Residue replacements in an antibody Fv against a pentapeptide repeat protein

The target was a pentapeptide repeat-containing protein from Alphaproteobacteria.

Target sequence: MRQLVRERPKPRVNISGAFIRRSGLEGADLSHADLSEADAANSSFRGADFENTNLRGTKLQGADLRDARNLTEEQIRSAVIDERTRLPDHLAHLSPGNS

Starting Fv, numbered sequentially along each chain: VH: QVQLVQSGAEVKKPGSSVKVSCKASGGSISRIELSWVRQAPGQGLEWMGWILPILGTANYAQKFQGRVIITADESSNTAYMELNSLKSEDTAVYYCAKGDGFSLSKEEKEDRYNFNIWGQGTMVTVSS VL: DIVLTQTPLSLPVSLGDQASISCRSSQSLLDDDGETLLHWYLQKPGQSPKLLIYKVSNRASGVPDRFSGSGSGTDFTLKISRVEAEDLGVYFCSQFQEDHSATFGAGTKLELK

Folding the sequences together gives this model.
């Protein structure tokens, strides 16, 4: 007798510490993924989904995060950004060049 | 150690499509970056594009944009390259190869630089 | 796009000769990390390419020390100190960008005189 069928969570993508610089990740489903300590400098994440994505220590210098979905202030504060990092409008106050 | 084994030779007519497979063994296709490279008879190597299966992303050389589709199937541990609207100029050996731009961690940097993993090649002949 | 120009395109040698192959890039290959992803491959007749040298000067596993690579910026060289019969074939330089794109030189055929 089959138990109540429940939707299984998607397997969590784990790329902690991975080297993924200059990657074209536009629209990518990164929800629940572990990108902690990954090097994603100069990558494009335009329109990517960051729901519950772990960005602790993620290198995002020069990355393009415009139109990113579900991206939070806490996630950006936990990551490494620079003045070249492009943030969604609602997070623009976190840019190093924004006084 | 990952090994790459490709599908057999194909003869195609102009205007048709070909889909070449590249099966990984000794490791998961999802833990590597894969490029497709072709070599016309008597000529050099031409990069066509790559796929990073763990993130589901692929990119193509401008020359092939719109004609090439690179995919991966985790359940069969196999990557595919499909080339559409074939011309006689597409006659070549097609290789899959482990790329050098992806590493799962800084401690695993050797995977990033282990570029000596190529499939055996698949000859595709396009003739009337 | 980055263009890699190899010279010579054909290099006739006698066994035991020193051989030198040049690869010139249309742009500097120095990346943001200070790395240079310039590599050398050997393709023997009827075989797929095999990596010889990665990141300018590092020999791949199993490559004899008679092979050496050097260079920086736009100019790179592969040297074979004493050519052996198993070294015959076509040598390609390649560059791989961090965006995962790649280009190859046209190749240098190392062949017996």
């Amino acid at each position: 007798m089959r138990q109540l069928v429940r939707e299984r969570p998607k397997p969590r993508v784990n790329i902690s510490g991975a080297f993924i610089r200059r990657s074209g990740l536009e629209g990518a489903d990164l929800s629940h993924a572990d990108l902690s300590e990954a090097d994603a400098a100069n990558s494009s994440f335009r329109g990517a989904d960051f729901e519950n994505t772990n960005l602790r220590g993620t290198k995002l210098q020069g990355a393009d995060l415009r139109d990113a979905r579900n991206l939070t202030e806490e996630q950006i504060r936990s990551a490494v950004i620079d003045e070249r990092t492009r943030l969604p409008d609602h997070l623009a106050h976190l840019s190093p060049g924004n006084s | 150690q990952v090994q790459l084994v490709q599908s057999g030779a194909e003869v195609k007519k102009p205007g048709s499509s070909v889909k070449v497979s590249c099966k990984a063994s000794g490791g998961s296709i999802s833990r590597i970056e894969l490029s497709w490279v072709r070599q016309a008879p008597g000529q050099g190597l031409e990069w066509m594009g790559w796929i990073l299966p763990i993130l589901g992303t692929a990119n193509y050389a401008q020359k092939f944009q719109g004609r090439v589709i690179i995919t991966a199937d985790e359940s069969s541990n196999t990557a595919y390259m499909e080339l559409n609207s074939l011309k006689s100029e597409d006659t070549a050996v097609y290789y899959c190869a482990k790329g050098d731009g992806f590493s799962l961690s800084k401690e695993e940097k050797e995977d990033r630089y282990n570029f000596n993993i190529w499939g055996q090649g698949t000859m595709v002949t396009v003739s009337s | 796009d980055i263009v890699l120009t190899q010279t010579p395109l054909s290099l006739p040698v006698s066994l035991g000769d020193q051989a030198s192959i040049s690869c010139r890039s249309s742009q500097s290959l120095l990346d943001d990390d200070g790395e240079t992803l310039l590599h050398w491959y050997l393709q023997k007749p009827g075989q797929s390419p095999k990596l010889l040298i990665y990141k300018v000067s590092n020999r791949a596993s199993g490559v004899p020390d008679r092979f050496s690579g050097s260079g920086s910026g736009t100019d790179f060289t592969l040297k074979i100190s004493r050519v052996e019969a198993e070294d015959l074939g076509v040598y390609f330089c390649s560059q791989f960008q961090e965006d995962h794109s790649a280009t190859f030189g046209a190749g240098t055929k190392l062949e017996l005189k």

Every structure and binding outcome here came from prediction, not from measurement.

Mutant 1, heavy-chain p.Leu55Met, was predicted to destabilize the complex. In CDR-H2, Leu55 had rested against target Ile15 and Leu25. The mutant could not be placed reliably on the target, so its contacts were unknown, but flexible methionine may have suited this aliphatic patch less well than branched leucine.

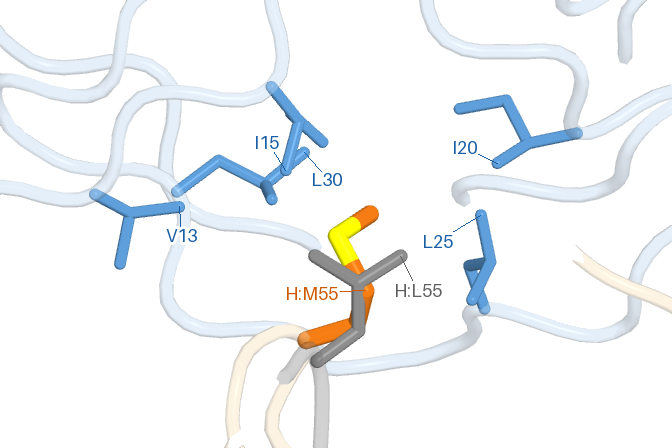
Heavy-chain p.Leu55Met, with the old side chain in gray, the new one in orange and target residues, including Ile15 and Leu25, in blue. These views use one predicted model apiece and draw its polar contacts as dashes; the text counts only contacts that most of the models share.

Mutant 2, heavy-chain p.Thr57Val, was favored by the calculation and became the best design so far. Threonine at this CDR-H2 position had touched target Leu25 and hydrogen-bonded to the Gly24 backbone. Valine, similar in shape but without a hydroxyl, lay against target Leu25 and Ala28. The pose shifted, and heavy-chain Leu55 left target Ile15. Nonpolar contact was apparently worth more here than the hydrogen bond.

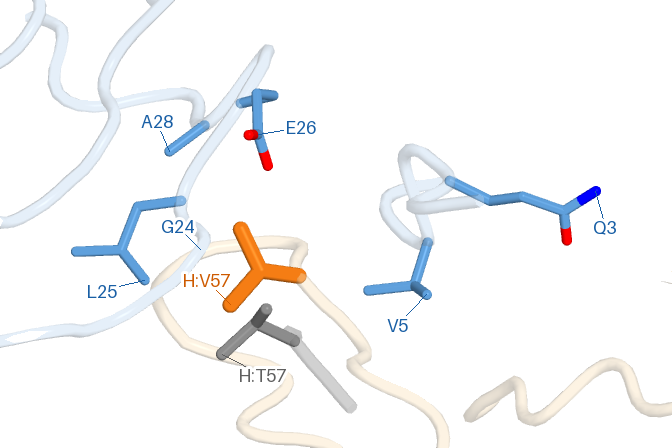
Heavy-chain p.Thr57Val with target Gly24, Leu25 and Ala28.

Mutant 3, heavy-chain p.Leu55Gly + p.Gly56Asn, had lower predicted affinity than mutant 2. Leu55 had been touching target Leu25 and Leu30, whereas Gly56 had no lasting contact. No dependable pose emerged. Removal of the leucine side chain was a plausible cause, although the replacements were not separated.

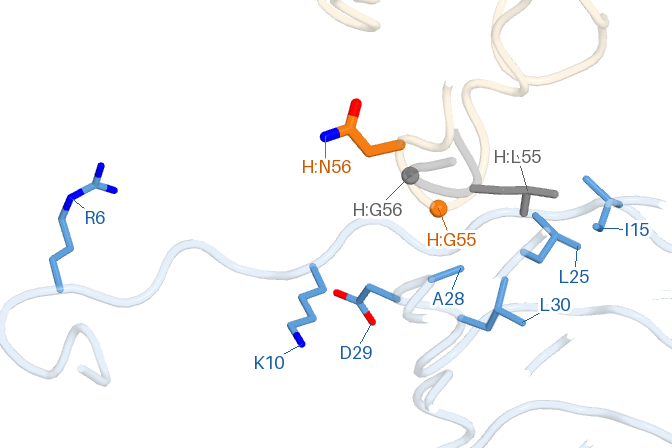
Heavy-chain p.Leu55Gly + p.Gly56Asn with target Ile15, Leu25 and Leu30.

Mutant 4 combined heavy-chain p.Leu55Glu + p.Ala58Ser with light-chain p.Glu98Gln and was strongly disfavored. It put a charge where Leu55 had met two target leucines and neutralized Glu98, a CDR-L3 salt-bridge partner of target Arg22. Ala58 had made no regular contact. Either change in charge could have been costly, but the pose was too uncertain to tell.

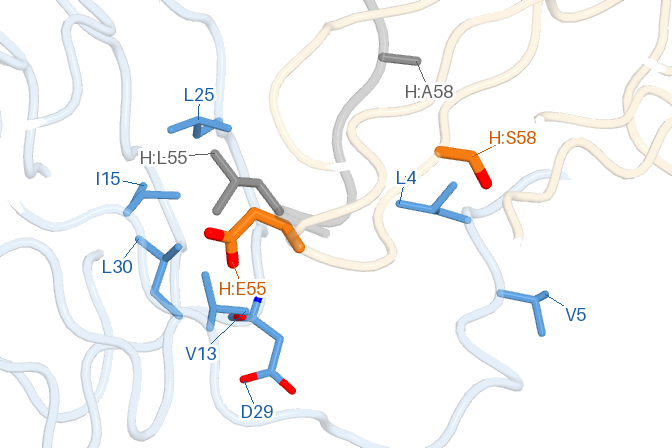
Heavy-chain p.Leu55Glu + p.Ala58Ser with target Ile15, Leu25 and Leu30.

Mutant 5, light-chain p.Leu37Tyr, left predicted affinity essentially unchanged and was not kept. Unlike leucine, the larger CDR-L1 tyrosine reached target Phe19. Light-chain Asp32 also gained contacts with target Asn42 and Arg84, and light-chain His100 with target Arg22. Added contacts thus did not guarantee a computed gain.

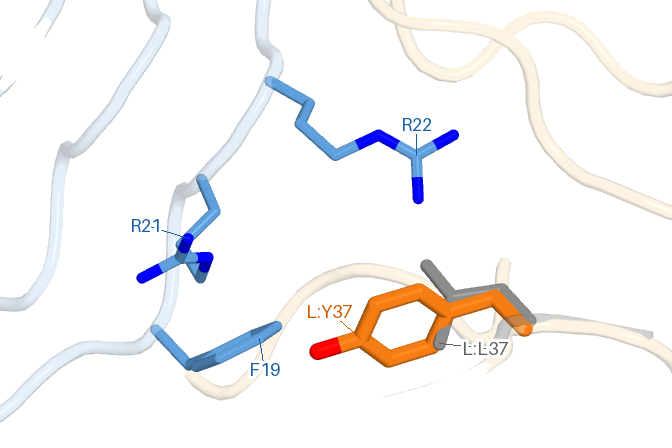
Light-chain p.Leu37Tyr with target Phe19, Arg21 and Arg22, the old binder superimposed on the new pose.

Mutant 6, heavy-chain p.Leu55Tyr + p.Gly56Lys, was computed to be highly unfavorable. It gave no trustworthy pose. Tyrosine may have been too bulky for leucine's place beside target Leu25 and Leu30, or lysine may have disturbed the loop where glycine had stood clear of the target.

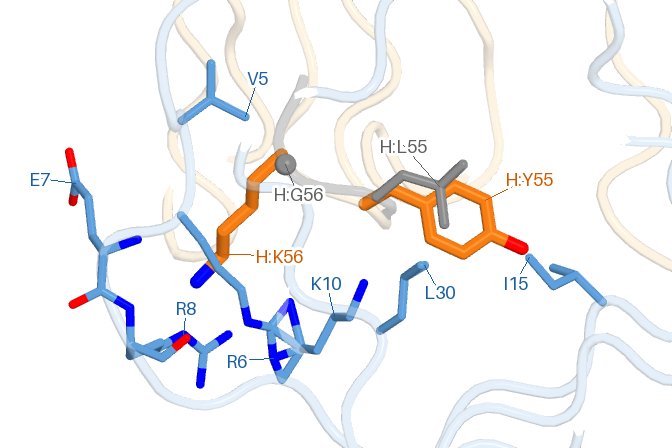
Heavy-chain p.Leu55Tyr + p.Gly56Lys superimposed on the earlier pose, with target Arg6, Lys10, Ile15 and Leu30.

For mutant 7, heavy-chain p.Ile54Val + p.Val57Met, predicted affinity was lower. Ile54 had contacted target Val13, and Val57 target Leu25 and Ala28. Shortening one side chain while lengthening the other preserved their nonpolar character, which suggested that shape also mattered, although the new contacts could not be established.

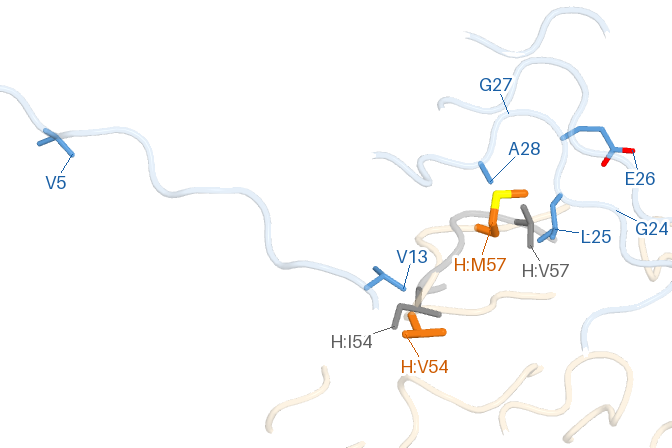
Heavy-chain p.Ile54Val + p.Val57Met with target Val13, Leu25 and Ala28.

Mutant 8, heavy-chain p.Trp50Thr + p.Ile51Leu + p.Leu55Gln, was predicted to destabilize the complex severely. Trp50 had only grazed target Gly24 and Leu25, and Ile51 had no consistent target partner. The pose was unresolved. Polar glutamine may have matched target Leu25 and Leu30 poorly, and losing the tryptophan may have removed support for CDR-H2.

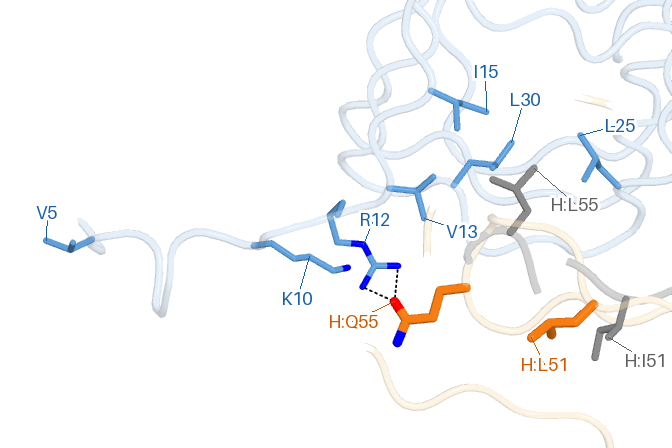
Heavy-chain p.Ile51Leu + p.Leu55Gln with target Val13, Ile15, Leu25 and Leu30.

Mutant 9, light-chain p.Leu37Tyr + p.Asp99Ile, had much higher predicted affinity and replaced mutant 2 as the best design so far. In CDR-L3, Asp99 had merely brushed target Arg22, whereas isoleucine settled against Arg22 and Ser23. The pose moved, bringing heavy-chain Ile54 onto target Ile15 and heavy-chain Leu55 onto target Val13 and Ile15. Tyr37 held no steady contact here and had been neutral alone, so Ile99 was probably the main contributor. Arginine has a hydrocarbon stem as well as a charged tip, which may explain why a nonpolar neighbor suited it.

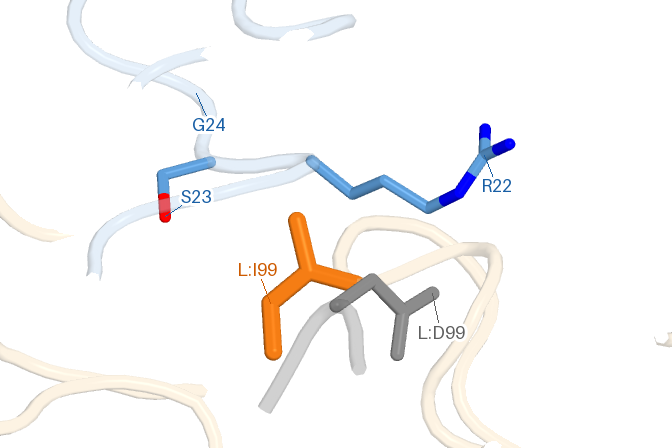
Light-chain p.Asp99Ile with target Arg22, Ser23 and Gly24.

Mutant 10, heavy-chain p.Gly101Phe + light-chain p.Asp32Thr, was strongly disfavored relative to mutant 9. In CDR-H3, phenylalanine only skimmed the target, as glycine had. In CDR-L1, the salt bridge from Asp32 to target Arg84 gave way to a hydrogen bond from threonine to target Asn42, possibly a poor exchange. Heavy-chain Ile54 and Leu55 also lost hold of target Ile15 and Val13, respectively.

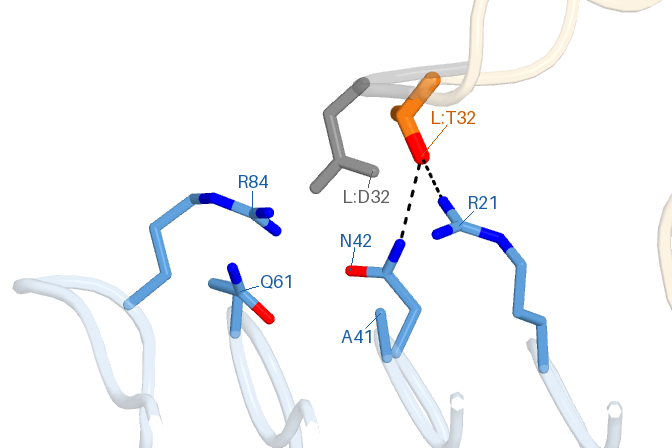
Light-chain p.Asp32Thr with target Arg21, Asn42 and Arg84.

Mutant 11, heavy-chain p.Gly101Phe alone, was computed to be about neutral and was set aside. The ring lightly touched target Phe19, where glycine had also grazed Ile20, Arg21 and Ser23. Heavy-chain Ile54 and Leu55 lost the same contacts as in mutant 10, so those losses hardly explained the earlier penalty. The comparison pointed instead to removal of the light-chain Asp32 carboxylate.

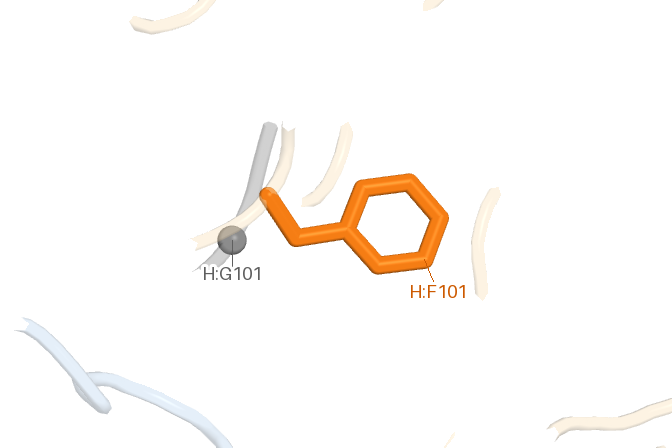
Heavy-chain p.Gly101Phe, with no target residue near enough to be drawn.

Mutant 12, light-chain p.Ile99Pro, made little difference to predicted affinity and was not retained. Proline kept the contact with target Arg22 but not that with Ser23. Heavy-chain Tyr113 gained contact with target Arg22 and a hydrogen bond to the Arg21 backbone, while heavy-chain Ile54 left target Val13. These changes may have offset one another.

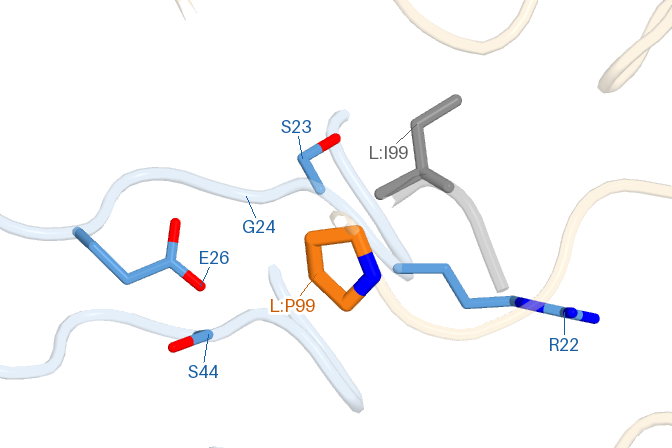
Light-chain p.Ile99Pro with target Arg22, Ser23 and Gly24, the old binder superimposed on the new pose.

Mutant 13, light-chain p.Ile99Val, was neither favored nor disfavored, so isoleucine stayed. Valine likewise held target Arg22 without Ser23, and light-chain Asp32 gained a hydrogen bond to target Asn42. The similar results for isoleucine, proline and valine suggested that nonpolar contact with Arg22 mattered more than exact shape.

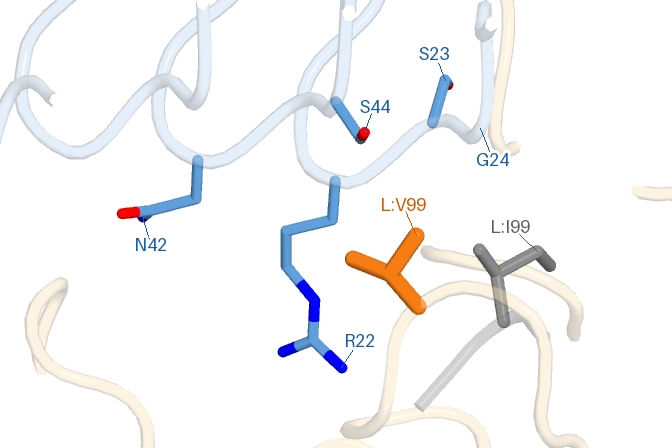
Light-chain p.Ile99Val with target Arg22, Ser23 and Asn42, the old binder superimposed on the new pose.

Mutant 14 joined heavy-chain p.Ile54Glu to light-chain p.Asp31Asn + p.His100Arg, and predicted affinity was much lower. Glu54 kept target Val13 but lost Ile15, and Asn31 gave up the aspartate's salt bridge to target Arg22. Arg100 exchanged histidine's contacts with target Gly24, including a backbone hydrogen bond, for a salt bridge to Glu26. Charge on the nonpolar patch and the lost pairing with Arg22 were plausible costs, but no replacement was tested alone.

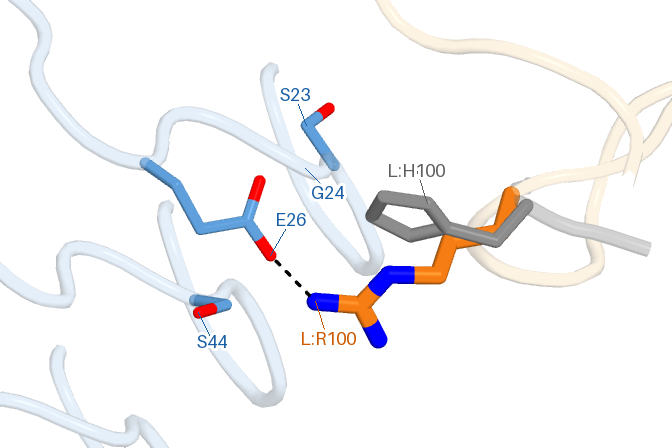
Light-chain p.His100Arg with target Ser23, Gly24 and Glu26.

Mutant 15, heavy-chain p.Arg31Ala + p.Tyr113Phe, was predicted to stabilize the complex and became the best design so far. Neither residue at CDR-H1 position 31 engaged the target consistently. In CDR-H3, Phe113 just reached target Arg22, where tyrosine had lacked a regular contact, and heavy-chain Ile54 lost target Val13. These contacts did not explain the gain.

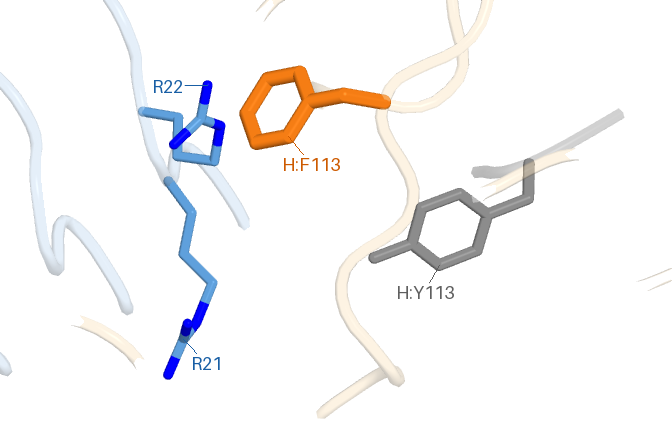
Heavy-chain p.Tyr113Phe with target Arg21 and Arg22, the old binder superimposed on the new pose.

Mutant 16, heavy-chain p.Glu33Arg + p.Gly56Glu + p.Glu108Asp, was computed to be favorable against mutant 15 and was carried forward. None of the old residues had a persistent target contact, and among the new ones only Arg33 in CDR-H1 made one, a hydrogen bond to target Ser23. Heavy-chain Arg112 and Phe113 closed onto target Phe19, and heavy-chain Ile54 regained target Val13, while light-chain Tyr37 and Phe96 released target Arg22. Arginine's long reach as a hydrogen-bond donor may have helped, but the gain could be assigned only to the set.

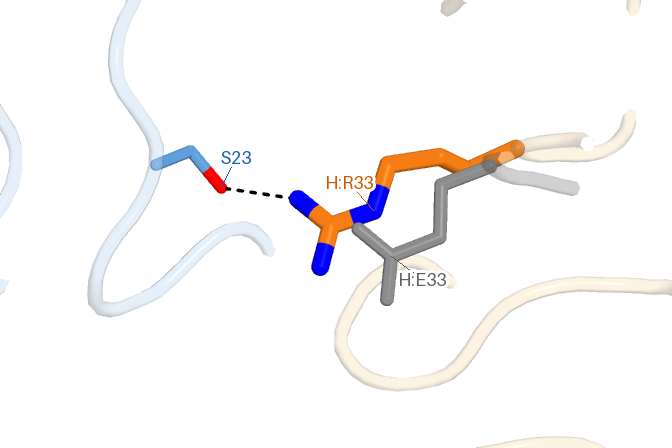
Heavy-chain p.Glu33Arg with target Ser23.

Mutant 17, heavy-chain p.Trp50Asn + p.Phe102His, was disfavored relative to mutant 16. In CDR-H3, histidine preserved phenylalanine's contact with target Ile20 and added a hydrogen bond to the Arg21 backbone. Asn50 lost tryptophan's glancing contacts with target Ser23, Gly24 and Leu25, and heavy-chain Leu55 parted from target Ile15. The loss of nonpolar bulk at either position may have outweighed the new bond.

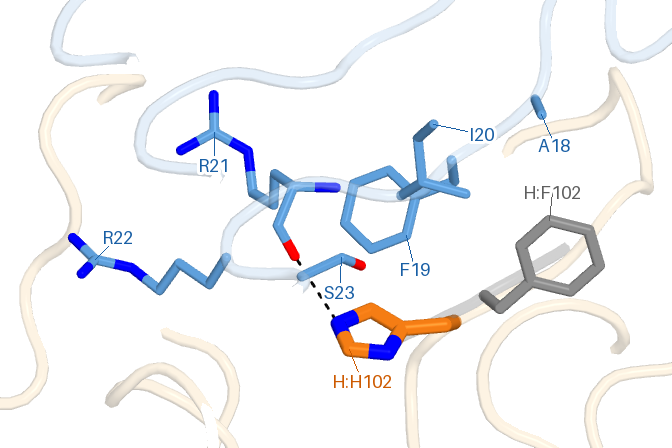
Heavy-chain p.Phe102His with target Phe19, Ile20 and Arg21.

Mutant 18, heavy-chain p.Leu104Trp, was computed to be unfavorable. Leucine in CDR-H3 had lain against target Ile15. Tryptophan touched both Ile15 and Asn14, and heavy-chain Phe102 gained target Ala18. The contacts did not account for the decline, although the large ring may have strained the loop.

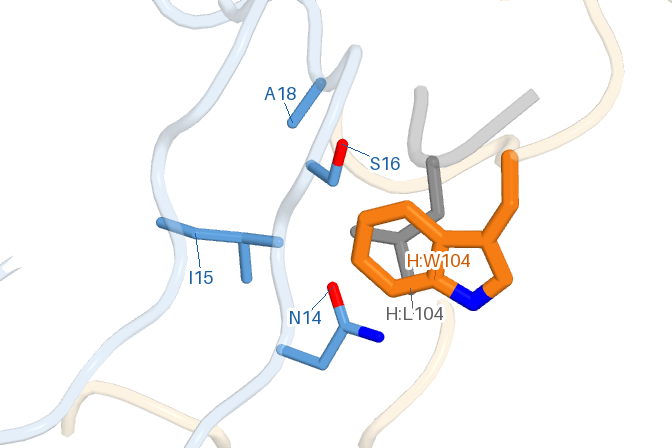
Heavy-chain p.Leu104Trp with target Asn14, Ile15 and Ala18, the old binder superimposed on the new pose.

Mutant 16 was the best design overall, with much higher predicted affinity than the starting Fv. It carried heavy-chain p.Arg31Ala + p.Glu33Arg + p.Gly56Glu + p.Thr57Val + p.Glu108Asp + p.Tyr113Phe and light-chain p.Leu37Tyr + p.Asp99Ile.

Final sequence: VH: QVQLVQSGAEVKKPGSSVKVSCKASGGSISAIRLSWVRQAPGQGLEWMGWILPILEVANYAQKFQGRVIITADESSNTAYMELNSLKSEDTAVYYCAKGDGFSLSKEDKEDRFNFNIWGQGTMVTVSS VL: DIVLTQTPLSLPVSLGDQASISCRSSQSLLDDDGETYLHWYLQKPGQSPKLLIYKVSNRASGVPDRFSGSGSGTDFTLKISRVEAEDLGVYFCSQFQEIHSATFGAGTKLELK

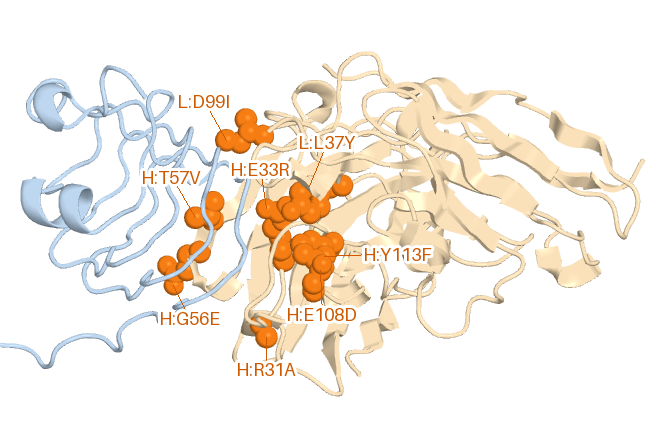
The final complex, with the target in pale blue, the binder in pale orange and side chains that differ from the start as orange spheres.

Against this target, the predictions favored branched aliphatic residues at heavy-chain positions 54, 55, 57 and 104, covering target Val13, Ile15, Leu25, Ala28 and Leu30. In the final model, heavy-chain Phe102 lay against target Ile20, and heavy-chain Arg33 hydrogen-bonded to target Ser23. Target Phe19 was met by heavy-chain Arg112 and Phe113 and light-chain Tyr37, and its backbone paired with that of heavy-chain Ser103. On the light chain, the favored design kept Asp31, Asp32 and Asp33 opposite the basic group of target Arg21, Arg22 and Arg84, while position 99 did best with a nonpolar side chain against Arg22.

The predictions disfavored every mutant that replaced heavy-chain Leu55 or Trp50 or neutralized light-chain Asp31 or Asp32, although most of these carried other replacements too. They also argued against tryptophan at heavy-chain position 104. Overall, they favored closely fitted hydrophobic side chains on the nonpolar patch and retained acidic partners in CDR-L1, rather than extra bulk or added contacts alone.